# Single-residue changes in a nanobody designed against a 4Fe-4S ferredoxin

The starting design was a nanobody (VHH) for which modelling found no reliable placement on its target, a 4Fe-4S ferredoxin from Eubacteriales, possibly one domain of a larger protein. All structures and binding outcomes described here were computed, not measured.

Target sequence: MHYGMVIDLARCIGCTACTVACKTHNVTPKDIAWAQVLVEEKGKYPNSNIESTPVLCMHCQNAPCISACPTGASYRDDSGIVHIKKDKCIGCRACMVSCPYNARKFSFGDAQSYYPGKETTPLEKVQQTKFPKGVVSKCEFCYERLAEGLLPACVATCPAHARIFGDLDNPVSQVSILIAQKSGQPLHPQVGTKPSVYYLPR

Starting nanobody sequence: EVQLVESGGGVVQPGGSLRLSCVASRIISSLSMMAWYRQTPGNQRDWLATINSEGETGYADSVKGRFTVSRDNAKNTVYLQMNSLRPEDTALYYCRDLRRAYWGQGTLVTVSS

Residues are numbered sequentially along each chain, not by an antibody scheme. Each variant made one change to the reference, meaning the best design up to that point.

## 1. A101P

For the A101P variant, predicted affinity relative to the reference stayed level. Proline restricts the backbone, but placing it in CDR3 left the binder's position as uncertain as before. The starting design remained the reference.

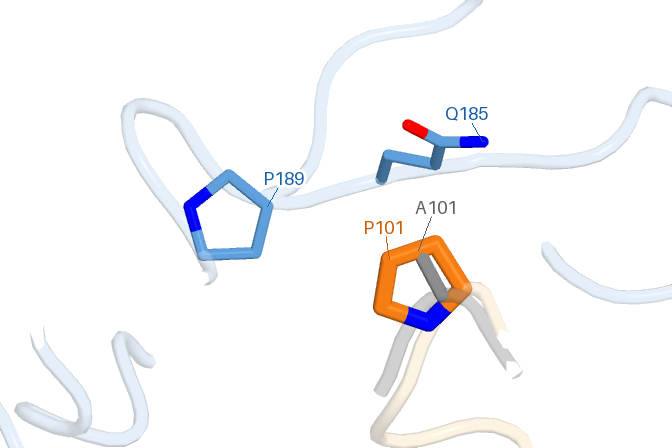
A101P is shown near target Q185 and P189, with the old side chain in gray, the new one in orange and target residues in blue. In every panel, a dashed line is a polar contact in that particular model; the discussion ignores those that don't recur across predictions.

## 2. R99V

Under R99V, predicted affinity for the target went down. A long, positive CDR3 side chain became short and nonpolar. Neither design had a dependable pose, so the loss could not be traced to a contact. R99 was kept.

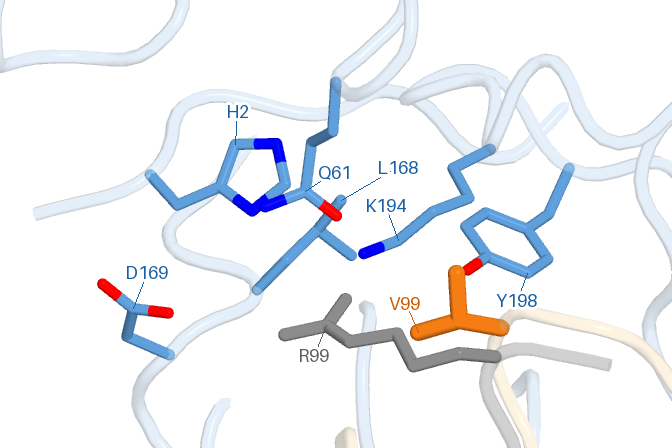
R99V is shown with target residues including L168, D169 and K194.

## 3. R96G

With R96G, modelled binding was worse. The change removed a charged side chain at the base of CDR3, but both placements were too uncertain to reveal why this mattered. It was not carried forward.

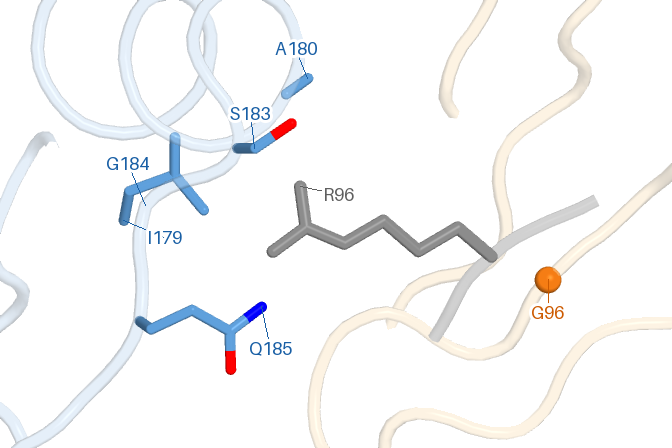
R96G is shown with target I179, A180, S183, G184 and Q185.

## 4. S32E

S32E gave a large gain in predicted affinity. The binder now settled into a defined pose, with E32 in CDR1 forming a salt bridge to K194 in a target loop. Glutamate offers reach and negative charge that serine lacks, and this pairing probably anchored the complex. The variant became the reference.

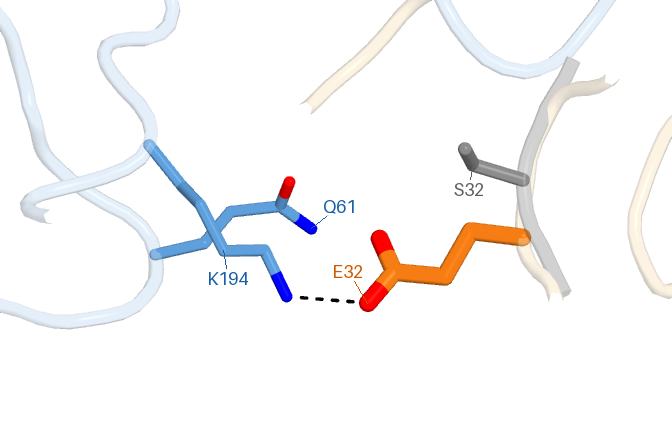
S32E is shown with target Q61 and K194.

## 5. N52Y

For the N52Y variant, predicted affinity fell sharply. In the reference, N52 in CDR2 hydrogen-bonded to the backbone of target D169, whereas the variant could not be placed reliably. Tyrosine was probably too large to reproduce the close approach of the asparagine amide. N52 was retained.

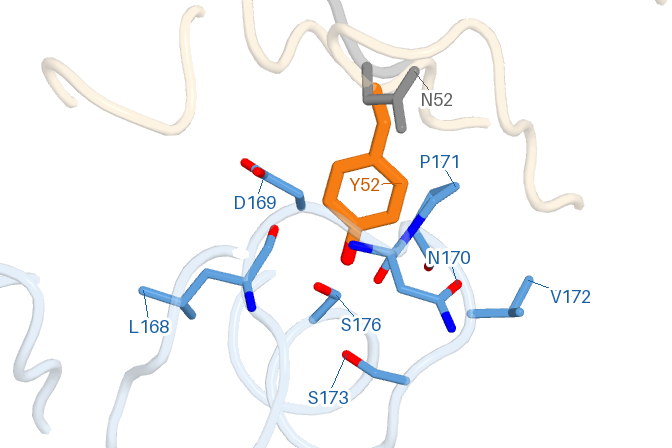
N52Y is shown with the variant laid onto the reference pose, beside target residues including D169, N170 and P171.

## 6. S29I

Under S29I, computed affinity dropped steeply, and the pose became uncertain. S29 in CDR1 had no consistent contact with the target, so contacts did not explain the result. The branched isoleucine may have disturbed the shape of the loop carrying E32. The reference was unchanged.

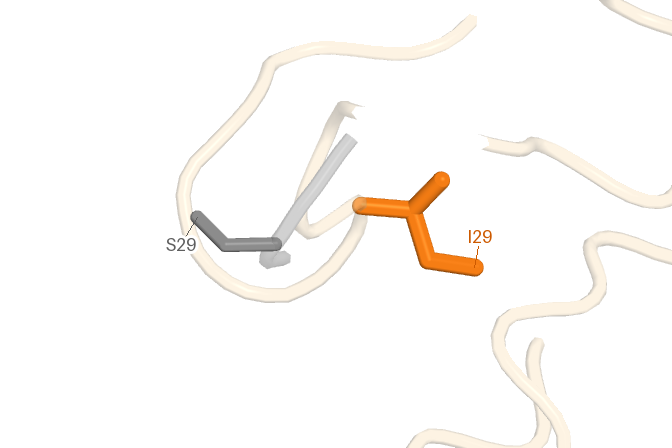
S29I is shown with the variant laid onto the reference pose and no target residue close enough to draw.

## 7. E56K

With E56K, predicted binding was worse. Lysine preserved this CDR2 position's packing against target P171 and added a hydrogen bond to target N170. Binder N52 also gained contact with P171, but M33 lost it, and framework residue W47 lost its packing on target I177. The new bond apparently did not compensate for a shifted fit, and E56 was kept.

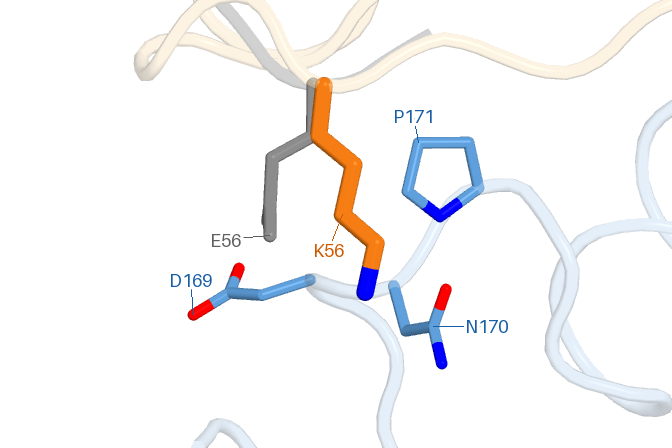
E56K is shown with target D169, N170 and P171.

## 8. S29Y

S29Y made no real difference to predicted affinity. Like serine, tyrosine at this CDR1 position formed no lasting target contact, while packing on target P171 passed from binder M33 to N52. Because the large ring was tolerated, size alone was unlikely to explain the isoleucine result. The change was not adopted.

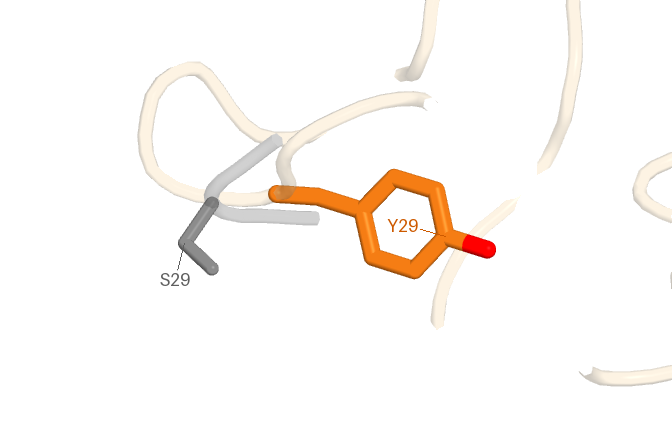
S29Y is shown with the reference binder laid onto the new pose and no target residue close enough to draw.

## 9. A101V

For the A101V variant, predicted affinity fell substantially. A101 in CDR3 had only grazed target P189, whereas valine packed against both Q185 and P189. Binder N52 gained contact with target P171, but W47 again lost target I177. The branched side chain may have pushed the binder off its better seating, so A101 stayed. The neutral proline result, obtained without a defined pose, said little about the room here.

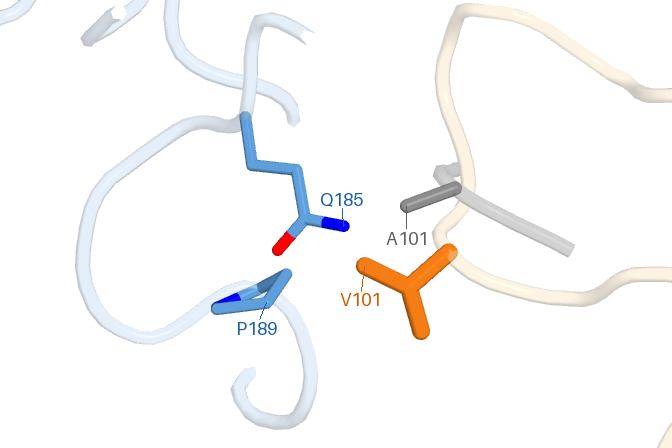
A101V is shown with target Q185 and P189.

## 10. R99K

Under R99K, modelled affinity went down markedly. R99 in CDR3 had packed against target L168 and hydrogen-bonded to its backbone. Lysine instead formed a hydrogen bond to target H2 and a salt bridge with D169. Positive charge alone was evidently insufficient, suggesting that arginine's length and flat guanidinium group suited L168. Arginine was retained.

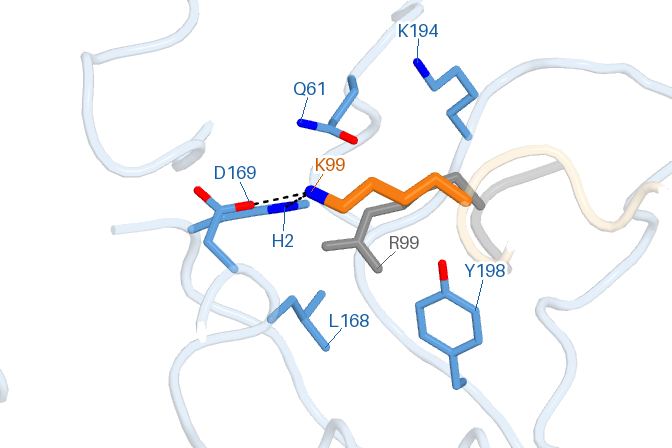
R99K is shown with target residues including H2, L168 and D169.

## 11. R100Y

With R100Y, predicted binding was far worse. R100 in CDR3 had sat close to target K194, a potentially repulsive pairing, and tyrosine replaced this with packing against the lysine. That exchange looked favorable, so the contacts did not account for the loss. R100 remained in place.

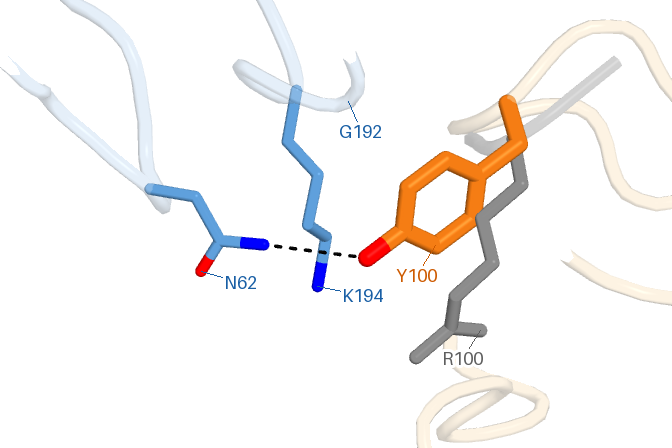
R100Y is shown with target N62, G192 and K194.

## 12. L98G

L98G brought a large loss in predicted affinity and left the placement unresolved. L98 had made only marginal contact with Y198 on a target strand. Its main role may have been to support CDR3, which a flexible glycine would do poorly. The change was discarded.

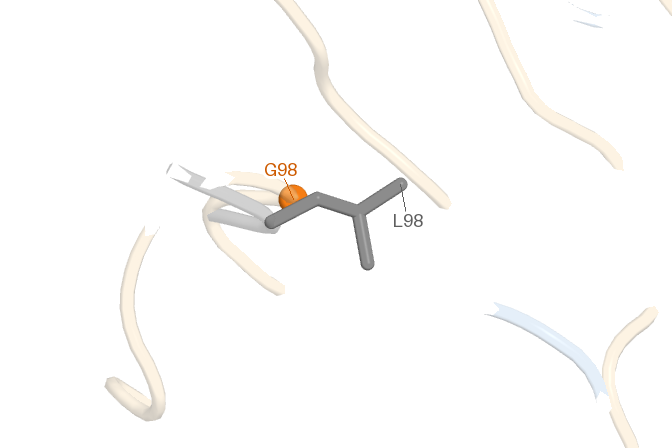
L98G is shown with the variant laid onto the reference pose and no target residue close enough to draw.

## 13. R99N

For the R99N variant, computed affinity fell sharply, and no dependable pose emerged. Asparagine can donate hydrogen bonds, but it was probably too short to replace arginine's bond and packing at target L168. The reference kept R99.

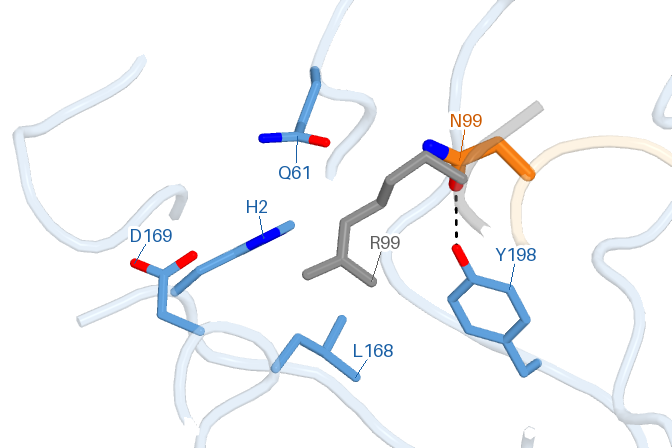
R99N is shown with target residues including L168, D169 and Y198.

## 14. R99F

Under R99F, predicted affinity dropped steeply, again without a reliable placement. Phenylalanine offered packing surface but no side-chain donor for the backbone of target L168. Together with valine, lysine and asparagine, this suggested that the site needed arginine's combination of reach, shape and hydrogen bonding. R99 stayed.

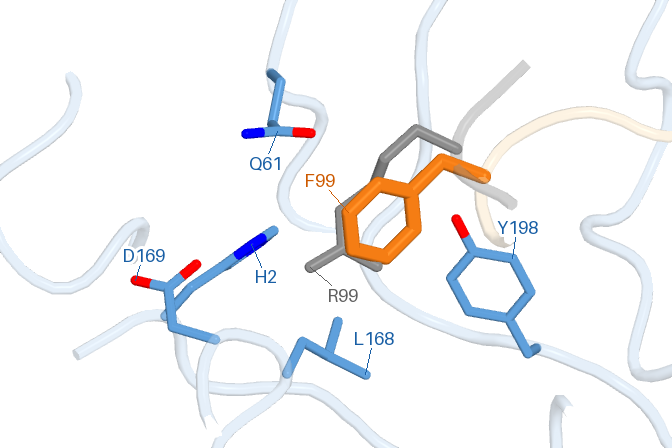
R99F is shown with target residues including Q61, L168 and D169.

## 15. G58A

With G58A, predicted binding was better. G58 in CDR2 had only brushed target P171 and V172. Alanine packed against P171, and binder N52 gained contact with the same proline. The added methyl group probably filled a small gap beside the nonpolar ring. This variant, which also carried S32E, became the reference.

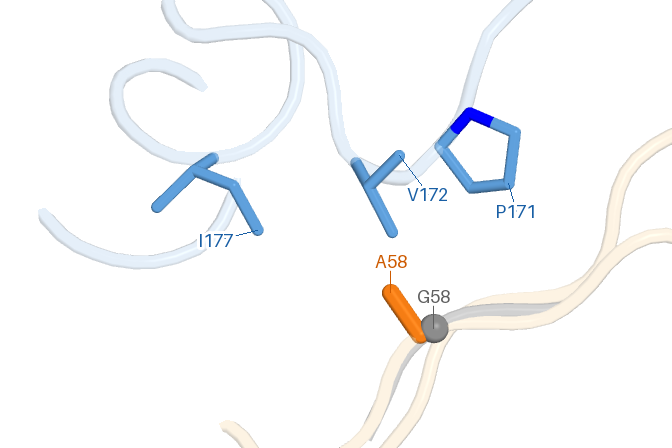
G58A is shown with target P171, V172 and I177.

## 16. M33Q

M33Q led to a loss in predicted affinity. M33 in CDR1 had packed against target D169 and P171. Glutamine traded this for a hydrogen bond to the backbone of target L168, and binder N52 lost its packing on P171. The surface around the proline appeared to suit a flexible nonpolar side chain better than an amide. M33 was kept.

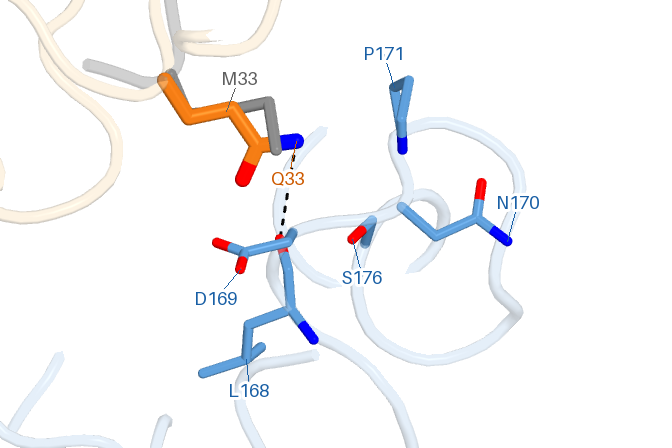
M33Q is shown with target residues including L168, D169 and P171.

## 17. A58F

For the A58F variant, modelled affinity fell heavily, and the binder lost its defined placement. The space beside target P171 that had accepted a methyl group from CDR2 was probably too small for a phenyl ring. A58 was retained.

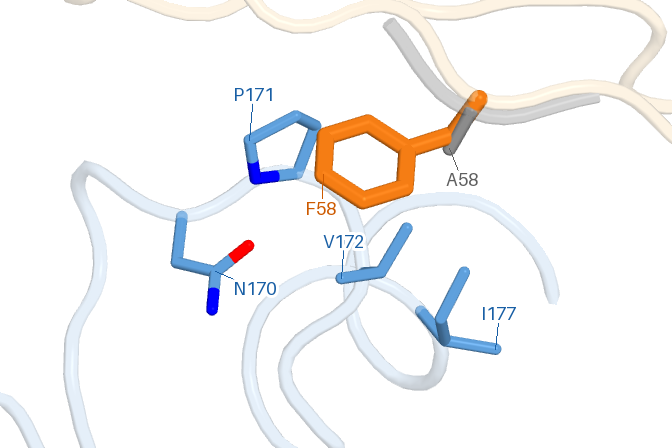
A58F is shown with the variant laid onto the reference pose, beside target N170, P171, V172 and I177.

## 18. S30R

Under S30R, predicted affinity held steady. Neither serine nor arginine at this CDR1 position engaged the target consistently, so the added charge apparently found no partner. The reference was unchanged.

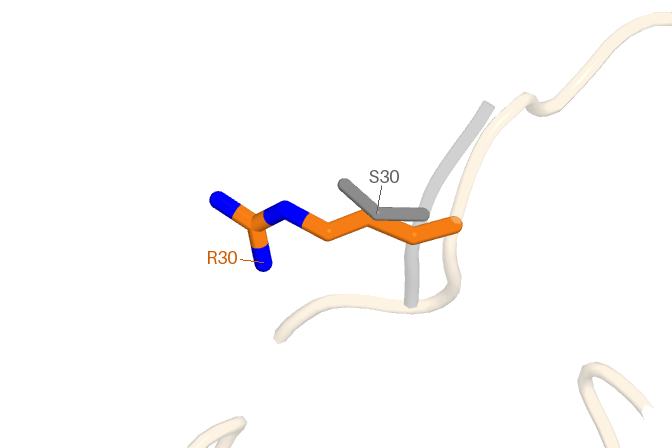
S30R is shown with no target residue close enough to draw.

## The best design and what the predictions favor

The best design carried S32E and G58A. It had a confidently modelled interface and was predicted to bind far better than the starting design.

Final nanobody sequence: EVQLVESGGGVVQPGGSLRLSCVASRIISSLEMMAWYRQTPGNQRDWLATINSEGETAYADSVKGRFTVSRDNAKNTVYLQMNSLRPEDTALYYCRDLRRAYWGQGTLVTVSS

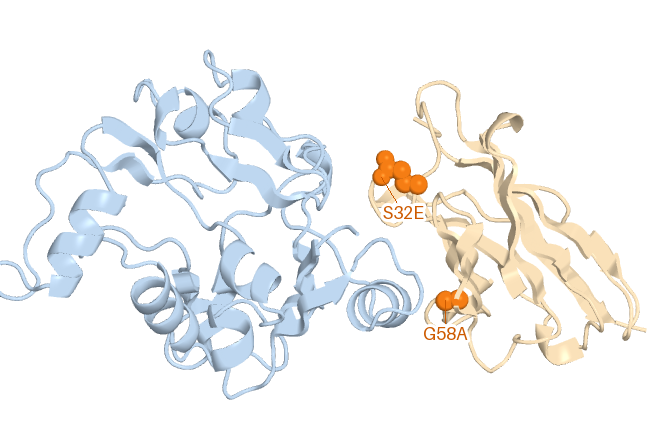
The whole final complex is shown with the target in pale blue, the binder in pale orange and the side chains that differ from the start as orange spheres.

The predictions favored an acidic side chain at binder position 32 to pair with target K194, and close complementarity along the target loop from L168 to P171. There, binder R99 and N52 hydrogen-bonded to the backbones of L168 and D169, respectively. Binder M33, T50, N52, E56 and A58 surrounded P171, with methionine preferred to glutamine at 33, glutamate to lysine at 56, and alanine to both glycine and phenylalanine at 58.

The framework supplied a second patch, although neither of its residues was varied. Binder W47 packed against I177, A180 and Q181 of a target helix, while Y37 packed on A180 and hydrogen-bonded to its backbone. In CDR3, R96 bonded to the backbone of target G184, and the small A101 rested against target P189.

The predictions disfavored bulky rings at binder positions 52 and 58, valine at 101, and every replacement tried at 99. They also favored keeping L98 and R100 and avoiding isoleucine at 29, although direct contacts did not explain those preferences. On this target, a new hydrogen bond or salt bridge was not predicted to help when it came at the cost of existing packing on L168, P171 or I177.